# Recognition of an alphaproteobacterial toxin by an antibody Fv

The starting design was an antibody Fv that sat across helices and a strand of a toxin from Alphaproteobacteria, touching it mainly through the three VH loops. Nothing was measured: all structures and effects on binding were predicted computationally.

Target sequence: MIEIRFSNAAENDLAQIDTYSVSTFGNAVAADYMGGFTGAFRKLRDFPEAGRAMPALGRGIRYLSYRQHGIVYQFTGDDLLIVRIIHHAMDARRAVKQVKP

Starting design: VH: QVQLVQSGAEVKKPGASVKVSCKASGYQTIFNQYNWMRQAPGQGLEWMGWILRLRNTPKYADKFQGRVTFTLDTSISTAYMELSRLRSDDTAVYYCARMDLLNRFVEYWGQGTLVTVSS VL: DVVMTQSPLSLPVTLGQPASISCRSSQSLLTSEGKTLLHWYLQKPGQSPQLLIYKVSNRFSGVPDRFSGSGSGTDFTLKISRVEAEDVGVYYCMQTLSDTHTFGQGTKLEIK

Predicted complex (target, then binder):
Amino acid sequence: MIEIRFSNAAENDLAQIDTYSVSTFGNAVAADYMGGFTGAFRKLRDFPEAGRAMPALGRGIRYLSYRQHGIVYQFTGDDLLIVRIIHHAMDARRAVKQVKP
Amino acid sequence: QVQLVQSGAEVKKPGASVKVSCKASGYQTIFNQYNWMRQAPGQGLEWMGWILRLRNTPKYADKFQGRVTFTLDTSISTAYMELSRLRSDDTAVYYCARMDLLNRFVEYWGQGTLVTVSS
Amino acid sequence: DVVMTQSPLSLPVTLGQPASISCRSSQSLLTSEGKTLLHWYLQKPGQSPQLLIYKVSNRFSGVPDRFSGSGSGTDFTLKISRVEAEDVGVYYCMQTLSDTHTFGQGTKLEIK
Repeated sequence: MIEIRFSNAAENDLAQIDTYSVSTFGNAVAADYMGGFTGAFRKLRDFPEAGRAMPALGRGIRYLSYRQHGIVYQFTGDDLLIVRIIHHAMDARRAVKQVKP
Repeated sequence: QVQLVQSGAEVKKPGASVKVSCKASGYQTIFNQYNWMRQAPGQGLEWMGWILRLRNTPKYADKFQGRVTFTLDTSISTAYMELSRLRSDDTAVYYCARMDLLNRFVEYWGQGTLVTVSS
Repeated sequence: DVVMTQSPLSLPVTLGQPASISCRSSQSLLTSEGKTLLHWYLQKPGQSPQLLIYKVSNRFSGVPDRFSGSGSGTDFTLKISRVEAEDVGVYYCMQTLSDTHTFGQGTKLEIK
């Protein structure tokens, strides 16, 4: 089974989404939303090419939509790295360039 | 590989507090959940609660609510359990154990920390 | 809380014979994704617990195939097809469906 890794930026993105969700919608809605993220990551572990390819953002970069957000990840053979979690309106090119490998 | 190393055994008097550390090595993610269990001599495992790296709010078993505090220092990859107002029936081996929420089963266990509460 | 009930609590077994341990939950452990979050652990004398079986029937890495798990709904079973001396210890079932995780009471397996 492929091991999923998270960039520091992606972990910060998830933490910020959780904080926003709790303060805006309360604990129950936030728990449901973050639970869906864990489901999406399990889907990518089982089907790493499920996201659409986005080669303009770099080799192996793919995008999987989840509700109001997109999961930007890189799959290069055996490695699956969650690069960023972005809101649909964000500039994915800028968000990916800010990730420290 | 992932390893959980706990602080050493402690001897405490009734009414005192104890703080047990659990240092994780290896890969860690925001979905790592640190569980705390205890095991009194000759008894079974008792779940005390958990702390999740993603969320700063821990979960406590009802029995320990108000007496136990879990913290996580992410800068040194160390979880802490502090139990206050100790009594003799708190004598037990205390375990930290880690689950990844992507898997939802406890995979890694610390070696255990014996806490003895006696006058 | 989800109550986990094991039986028997004490299990003396002749070396080389089969063993069976039952675990019953007070409610279904099935997730909306179709996974059942019931796990089995072995605590050998003087050691920390170690994972044997996760999600009912999946053997963890390095666990001998003489160990098998089965069950559904609220009734679960751990089986050892041929008990060896190294299998001595206390077996626990654990559920992780609820945020409040719970263990069975434990089953102490001994060679008689």

Residues are numbered sequentially along each chain, and those without a VH or VL label belong to the toxin. At the centre, VH F31 and VH L102 shared a largely nonpolar patch formed by F6, L14, T38 and F41. Salt bridges around it joined VH R53 to E11, VH R55 to D18 and VL E33 to R42. Each mutant was compared with its parent, the best design up to that point.

## CDR-L1, CDR-H3 and the helix bearing R42

The first mutant carried VL E33→Y, replacing the glutamate paired with R42. Computed binding went down sharply. No reliable pose emerged, so the new contacts were unknown, but loss of the charge pair was a plausible cause.

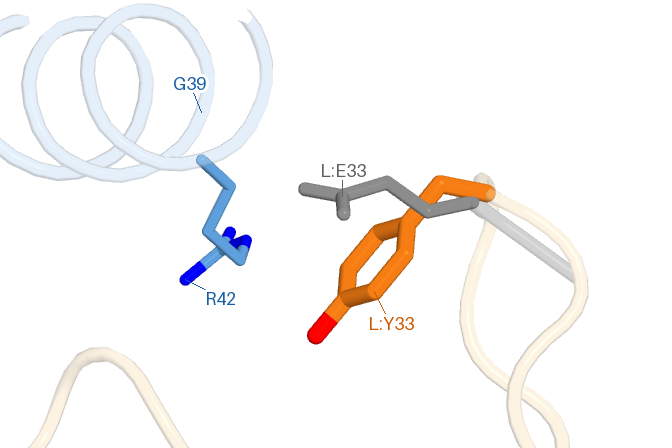
VL E33→Y is laid onto the parent's pose near G39 and R42, with the old side chain gray, the new one orange and toxin residues blue. Only one of the repeated predictions is pictured each time, with dashes for its possible hydrogen bonds; only those that persist from model to model count as bonds in the text.

VH L102→H changed a leucine that rested against F6, T38 and F41. The predicted effect was strongly negative, and the Fv could not be placed with confidence. A polar imidazole probably suited this nonpolar surface poorly.

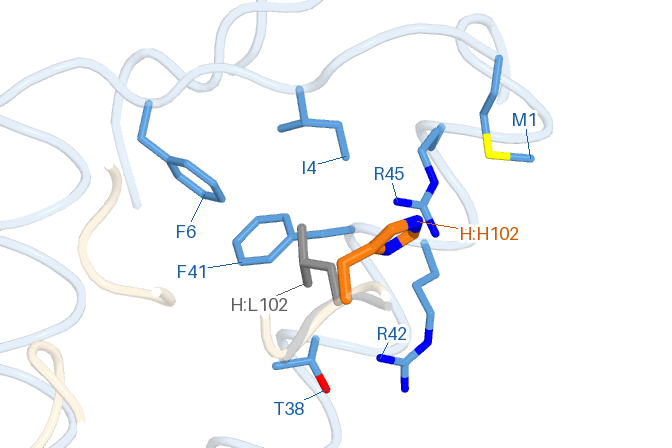
VH L102→H is overlaid on the parent's pose beside F6, T38, F41 and R42.

In VH N103→Y, an asparagine hydrogen-bonded to R45 became a tyrosine. The modelled interaction got weaker. The ring lay against M1 and R45, but this packing apparently did not repay the lost hydrogen bond.

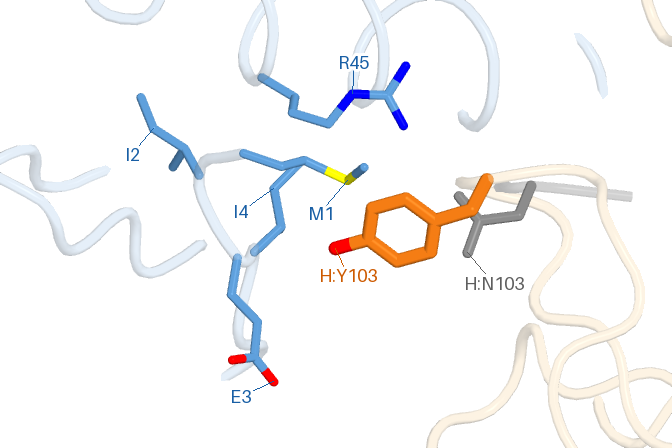
VH N103→Y is shown with M1, I4 and R45.

The next mutant combined VH R55→P, at the salt bridge to D18, with VH L102→Y, at the contact with F6, T38 and F41. The pair was predicted to be severely damaging and gave no dependable pose. Lost charge, a loop constrained by proline or crowding by tyrosine could each have contributed.

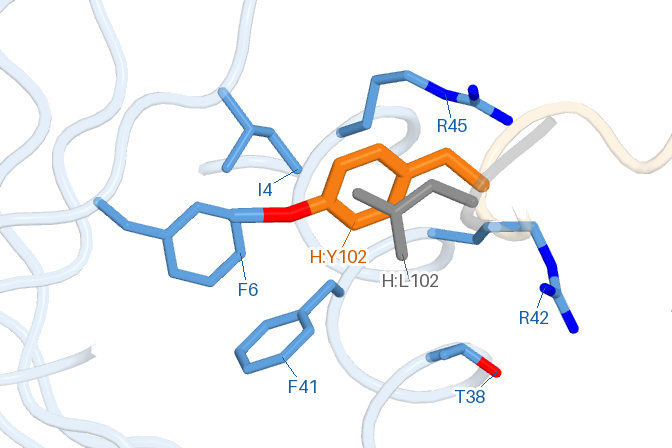
VH L102→Y appears among F6, T38, F41 and R42.

VH R104→E reversed the charge of a residue that had no lasting contact with the toxin. Computed binding went up, and this mutant replaced the starting design as parent. The glutamate lay against R42 and formed a salt bridge with it, suggesting that a possible repulsion had become an attraction.

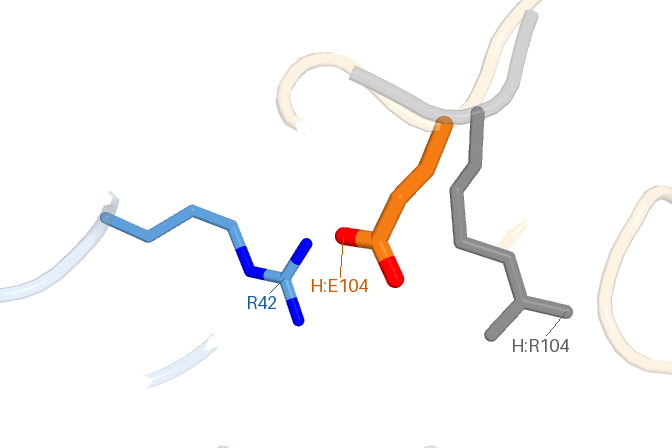
VH R104→E is shown beside R42.

On this background, VL E33→W replaced the other acidic partner of R42. The modelled interaction became far weaker. Tryptophan only grazed the arginine, and contacts gained elsewhere, including a return of the VH R53 bridge to E11 that the parent had lost, did not compensate. VH E104 apparently could not stand in for the VL carboxylate.

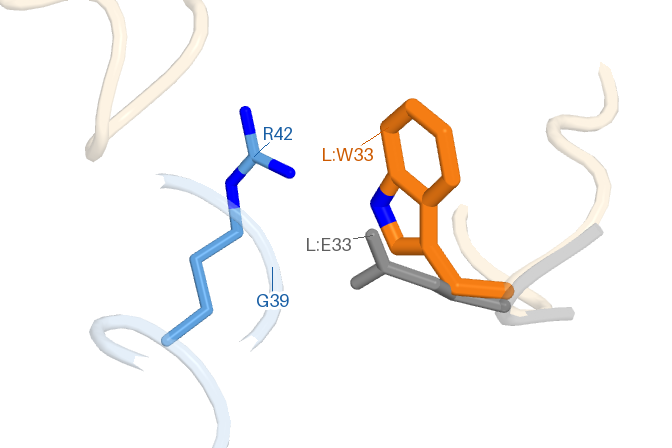
VL E33→W is drawn with G39 and R42.

## CDR-H2 and the surface around D18

VH R55→N shortened and neutralized a side chain that bridged to D18 and leaned on V22. The predicted effect was negative. Asparagine scarcely reached D18, and neighbouring VH L54 also lost contact with it, so the arginine's length and charge probably both mattered.

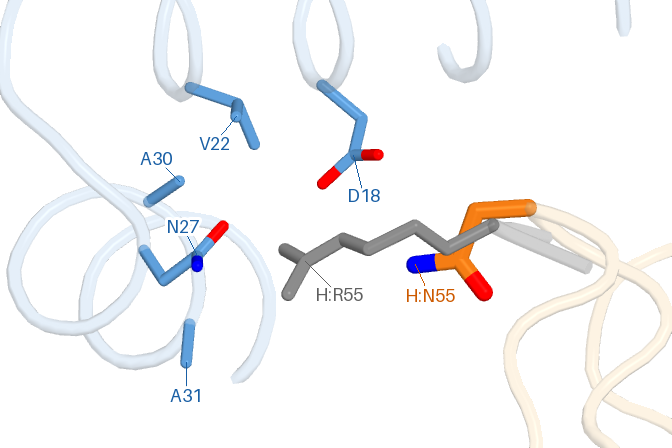
VH R55→N is shown near D18, V22 and N27.

VH L54→F and VH R55→F were introduced together, where leucine had touched D18 and M34, and arginine D18 and V22. Computed binding fell steeply. VH F54 kept only M34, while VH F55 met A31. Neither engaged D18, a likely reason for the loss, although their separate effects were unknown.

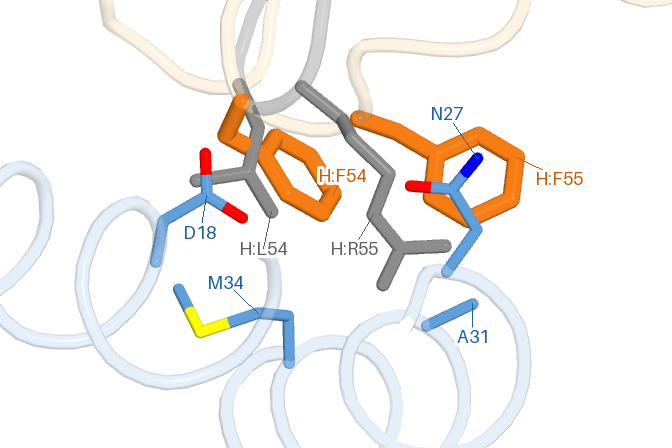
VH L54→F and VH R55→F appear near D18, A31 and M34, with the parent laid onto the new pose.

Another mutant paired VH T29→L, at a CDR-H1 contact with F6, with VH R55→H, at the contact with D18 and V22. The combination was predicted to be tolerated, with no clear gain, and the parent was retained. Histidine hydrogen-bonded to D18 and nestled against V22, A30 and A31, while leucine touched F6 and E11. A polar bond to D18 may have replaced much of the salt bridge, though the leucine could have masked a loss.

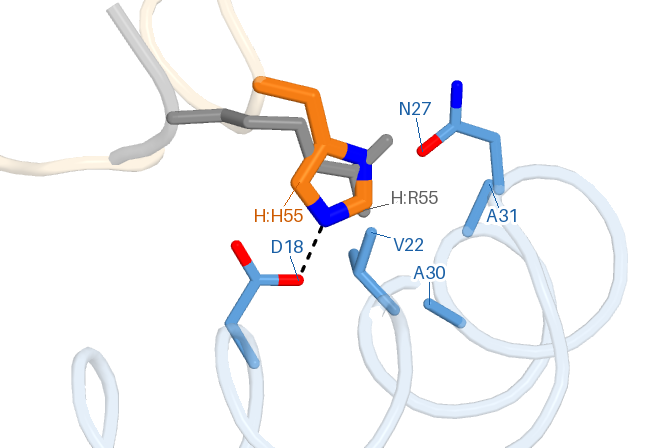
VH R55→H is shown with D18, V22, A30 and A31.

VH R55→Y then exchanged the same partner of D18 and V22 for a phenol. The predicted effect was strongly negative. Tyrosine settled on M34 instead, VH L54 lost D18, and VH L102 lost F6. Aromatic packing seemed a poor replacement for a bond to the aspartate.

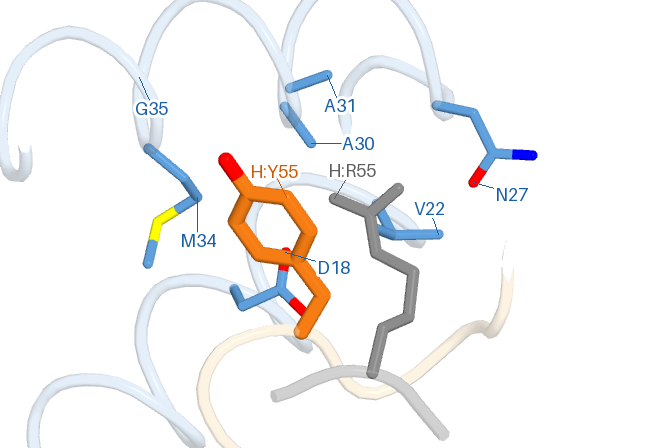
VH R55→Y is drawn among D18, V22, A31 and M34.

## The central patch and the toxin's N-terminal segment

VH L102→V trimmed a residue that touched F6, T38 and F41 and, in this parent, hydrogen-bonded to R45 through its backbone. The modelled interaction got stronger, and the substitution was carried forward. Valine fitted against T38, F41 and R42, while VH R55 gained packing with D18 and a hydrogen bond to N27. A smaller side chain that remained nonpolar may have let the Fv seat more comfortably than histidine or tyrosine allowed.

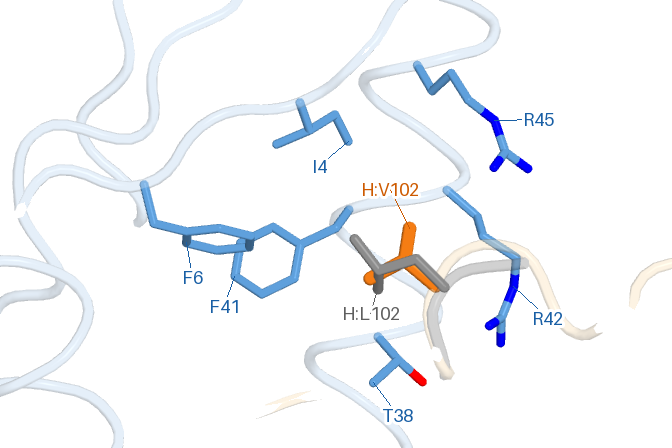
VH L102→V is shown with F6, T38, F41 and R42.

VL Y54→W enlarged a framework residue that only brushed M1. Computed binding was essentially unchanged, so the tyrosine stayed. The indole made fuller contact with M1, but packing on a chain terminus was probably worth little.

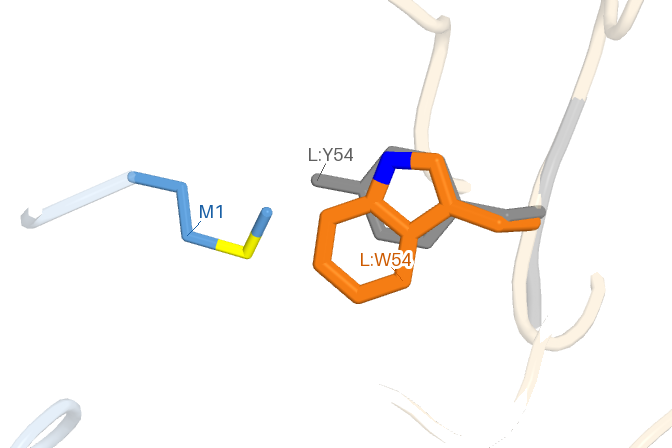
VL Y54→W appears beside M1.

VH T29→H and VH I30→N altered adjacent residues, the first touching F6 and the second E11 and L14. Together they were predicted to be advantageous, and the mutant became the parent. Histidine kept the F6 contact. Asparagine gave up L14 but made hydrogen bonds with E11 that involved both backbone and side-chain atoms, while VH R55 lost its newly gained contacts. The polar match to E11 was a plausible source of the gain, but neither substitution was tested alone.

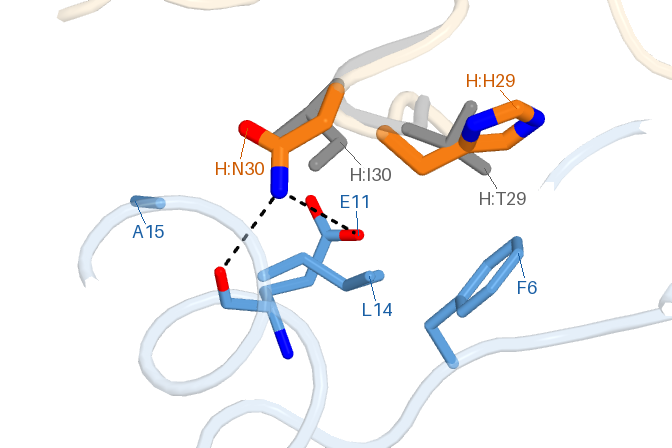
VH T29→H and VH I30→N are shown with F6, E11, L14 and A15.

## Contacts around R42, R5 and F6

VH E104→P replaced the glutamate that lay against R42 and paired with its charge. Computed binding went down. Proline made almost no contact with the arginine, which supported a role for the salt bridge, although stiffening of the loop may also have contributed.

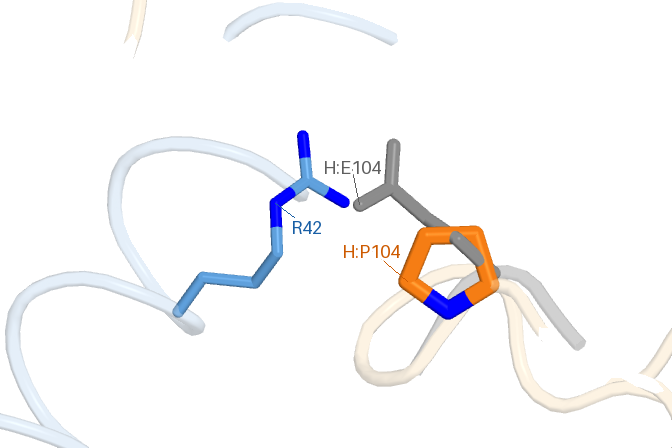
VH E104→P is drawn next to R42.

VH L101→D put an acid at a position whose backbone hydrogen-bonded to R42. The substitution was predicted to be highly damaging. With no trustworthy pose, contacts could not explain the result. Perhaps the leucine supported the loop's shape, or a carboxylate there was costly to remove from water.

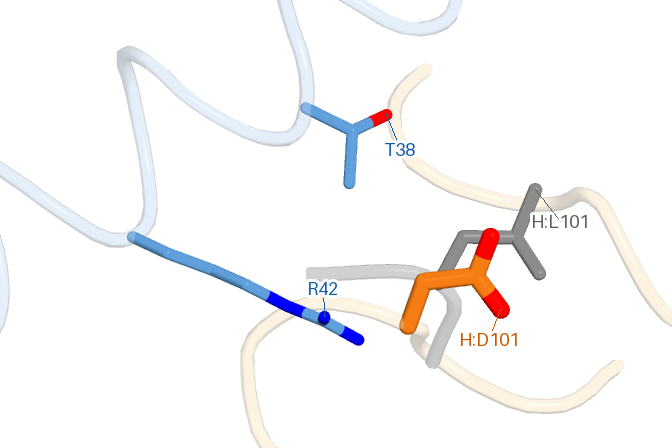
VH L101→D is shown with T38 and R42.

VH Y27→R was combined with VL E33→Y. The original tyrosine had rested on R5 and hydrogen-bonded to the F6 backbone, and the glutamate had bridged to R42. The modelled interaction weakened. Both new residues still touched their toxin arginines, but the two polar bonds were gone and VH R27 brought a like charge close to R5. Poorer electrostatics at either site could have been responsible.

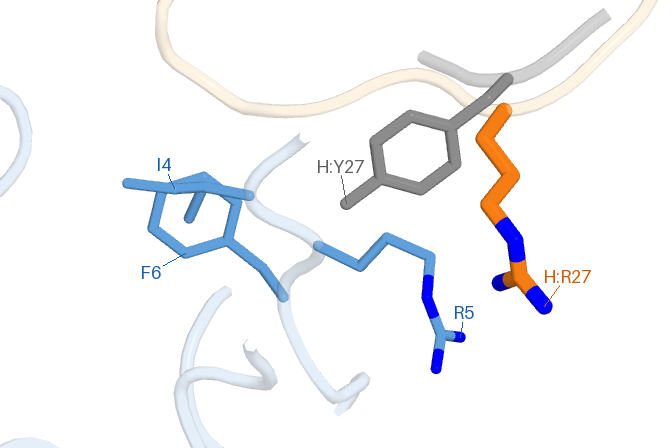
VH Y27→R appears alongside I4, R5 and F6.

VH F31→Q replaced the ring that contacted F6, L14, T38 and F41. Computed binding dropped sharply, and no convincing pose was found. A flexible, polar amide presumably could not reproduce the ring's broad nonpolar contact.

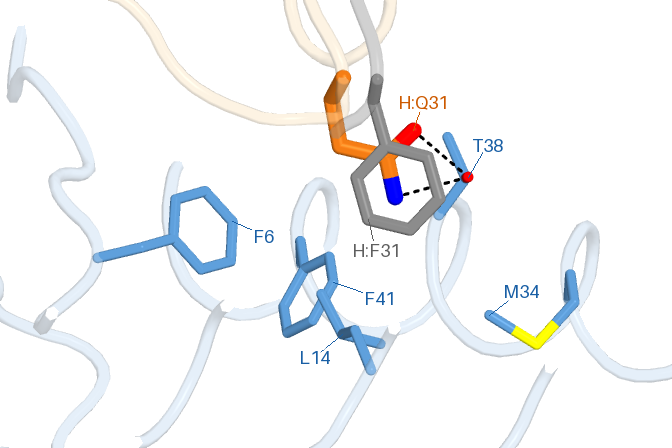
VH F31→Q is shown among F6, L14, T38 and F41.

## The interface as a whole

The best design carried VH T29→H, VH I30→N, VH L102→V and VH R104→E, with VL unchanged. Its modelled interaction was far stronger than that of the starting design, and its interface was predicted with confidence.

Final design: VH: QVQLVQSGAEVKKPGASVKVSCKASGYQHNFNQYNWMRQAPGQGLEWMGWILRLRNTPKYADKFQGRVTFTLDTSISTAYMELSRLRSDDTAVYYCARMDLVNEFVEYWGQGTLVTVSS VL: DVVMTQSPLSLPVTLGQPASISCRSSQSLLTSEGKTLLHWYLQKPGQSPQLLIYKVSNRFSGVPDRFSGSGSGTDFTLKISRVEAEDVGVYYCMQTLSDTHTFGQGTKLEIK

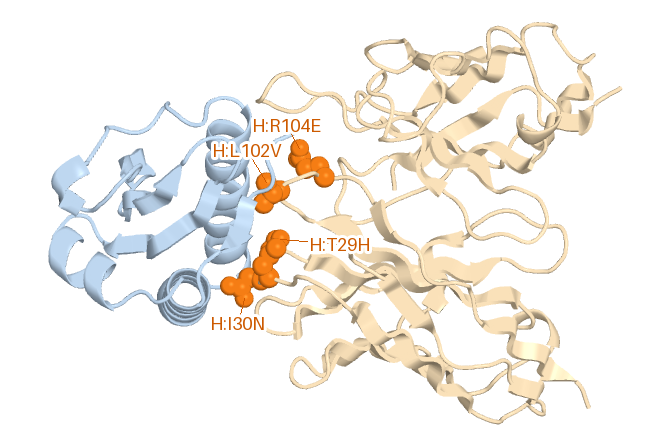
The final complex is shown with the toxin pale blue, the Fv pale orange and the side chains that differ from the start as orange spheres.

The predictions favoured a nonpolar centre, with an aromatic ring at VH 31 against F6, L14, T38 and F41, and a compact aliphatic residue at VH 102. Around it they favoured matched polar partners: acids at VH 104 and VL 33 for R42, asparagine at VH 103 for R45, and arginine at VH 55 for D18, with histidine a possible alternative. Histidine at VH 29 and asparagine at VH 30 were favoured as a pair beside F6 and E11, and leucine was preferred to aspartate at VH 101 despite the nearby arginine. The predictions argued against polar side chains in the centre, and against trading a salt bridge or hydrogen bond at the rim for aromatic packing alone.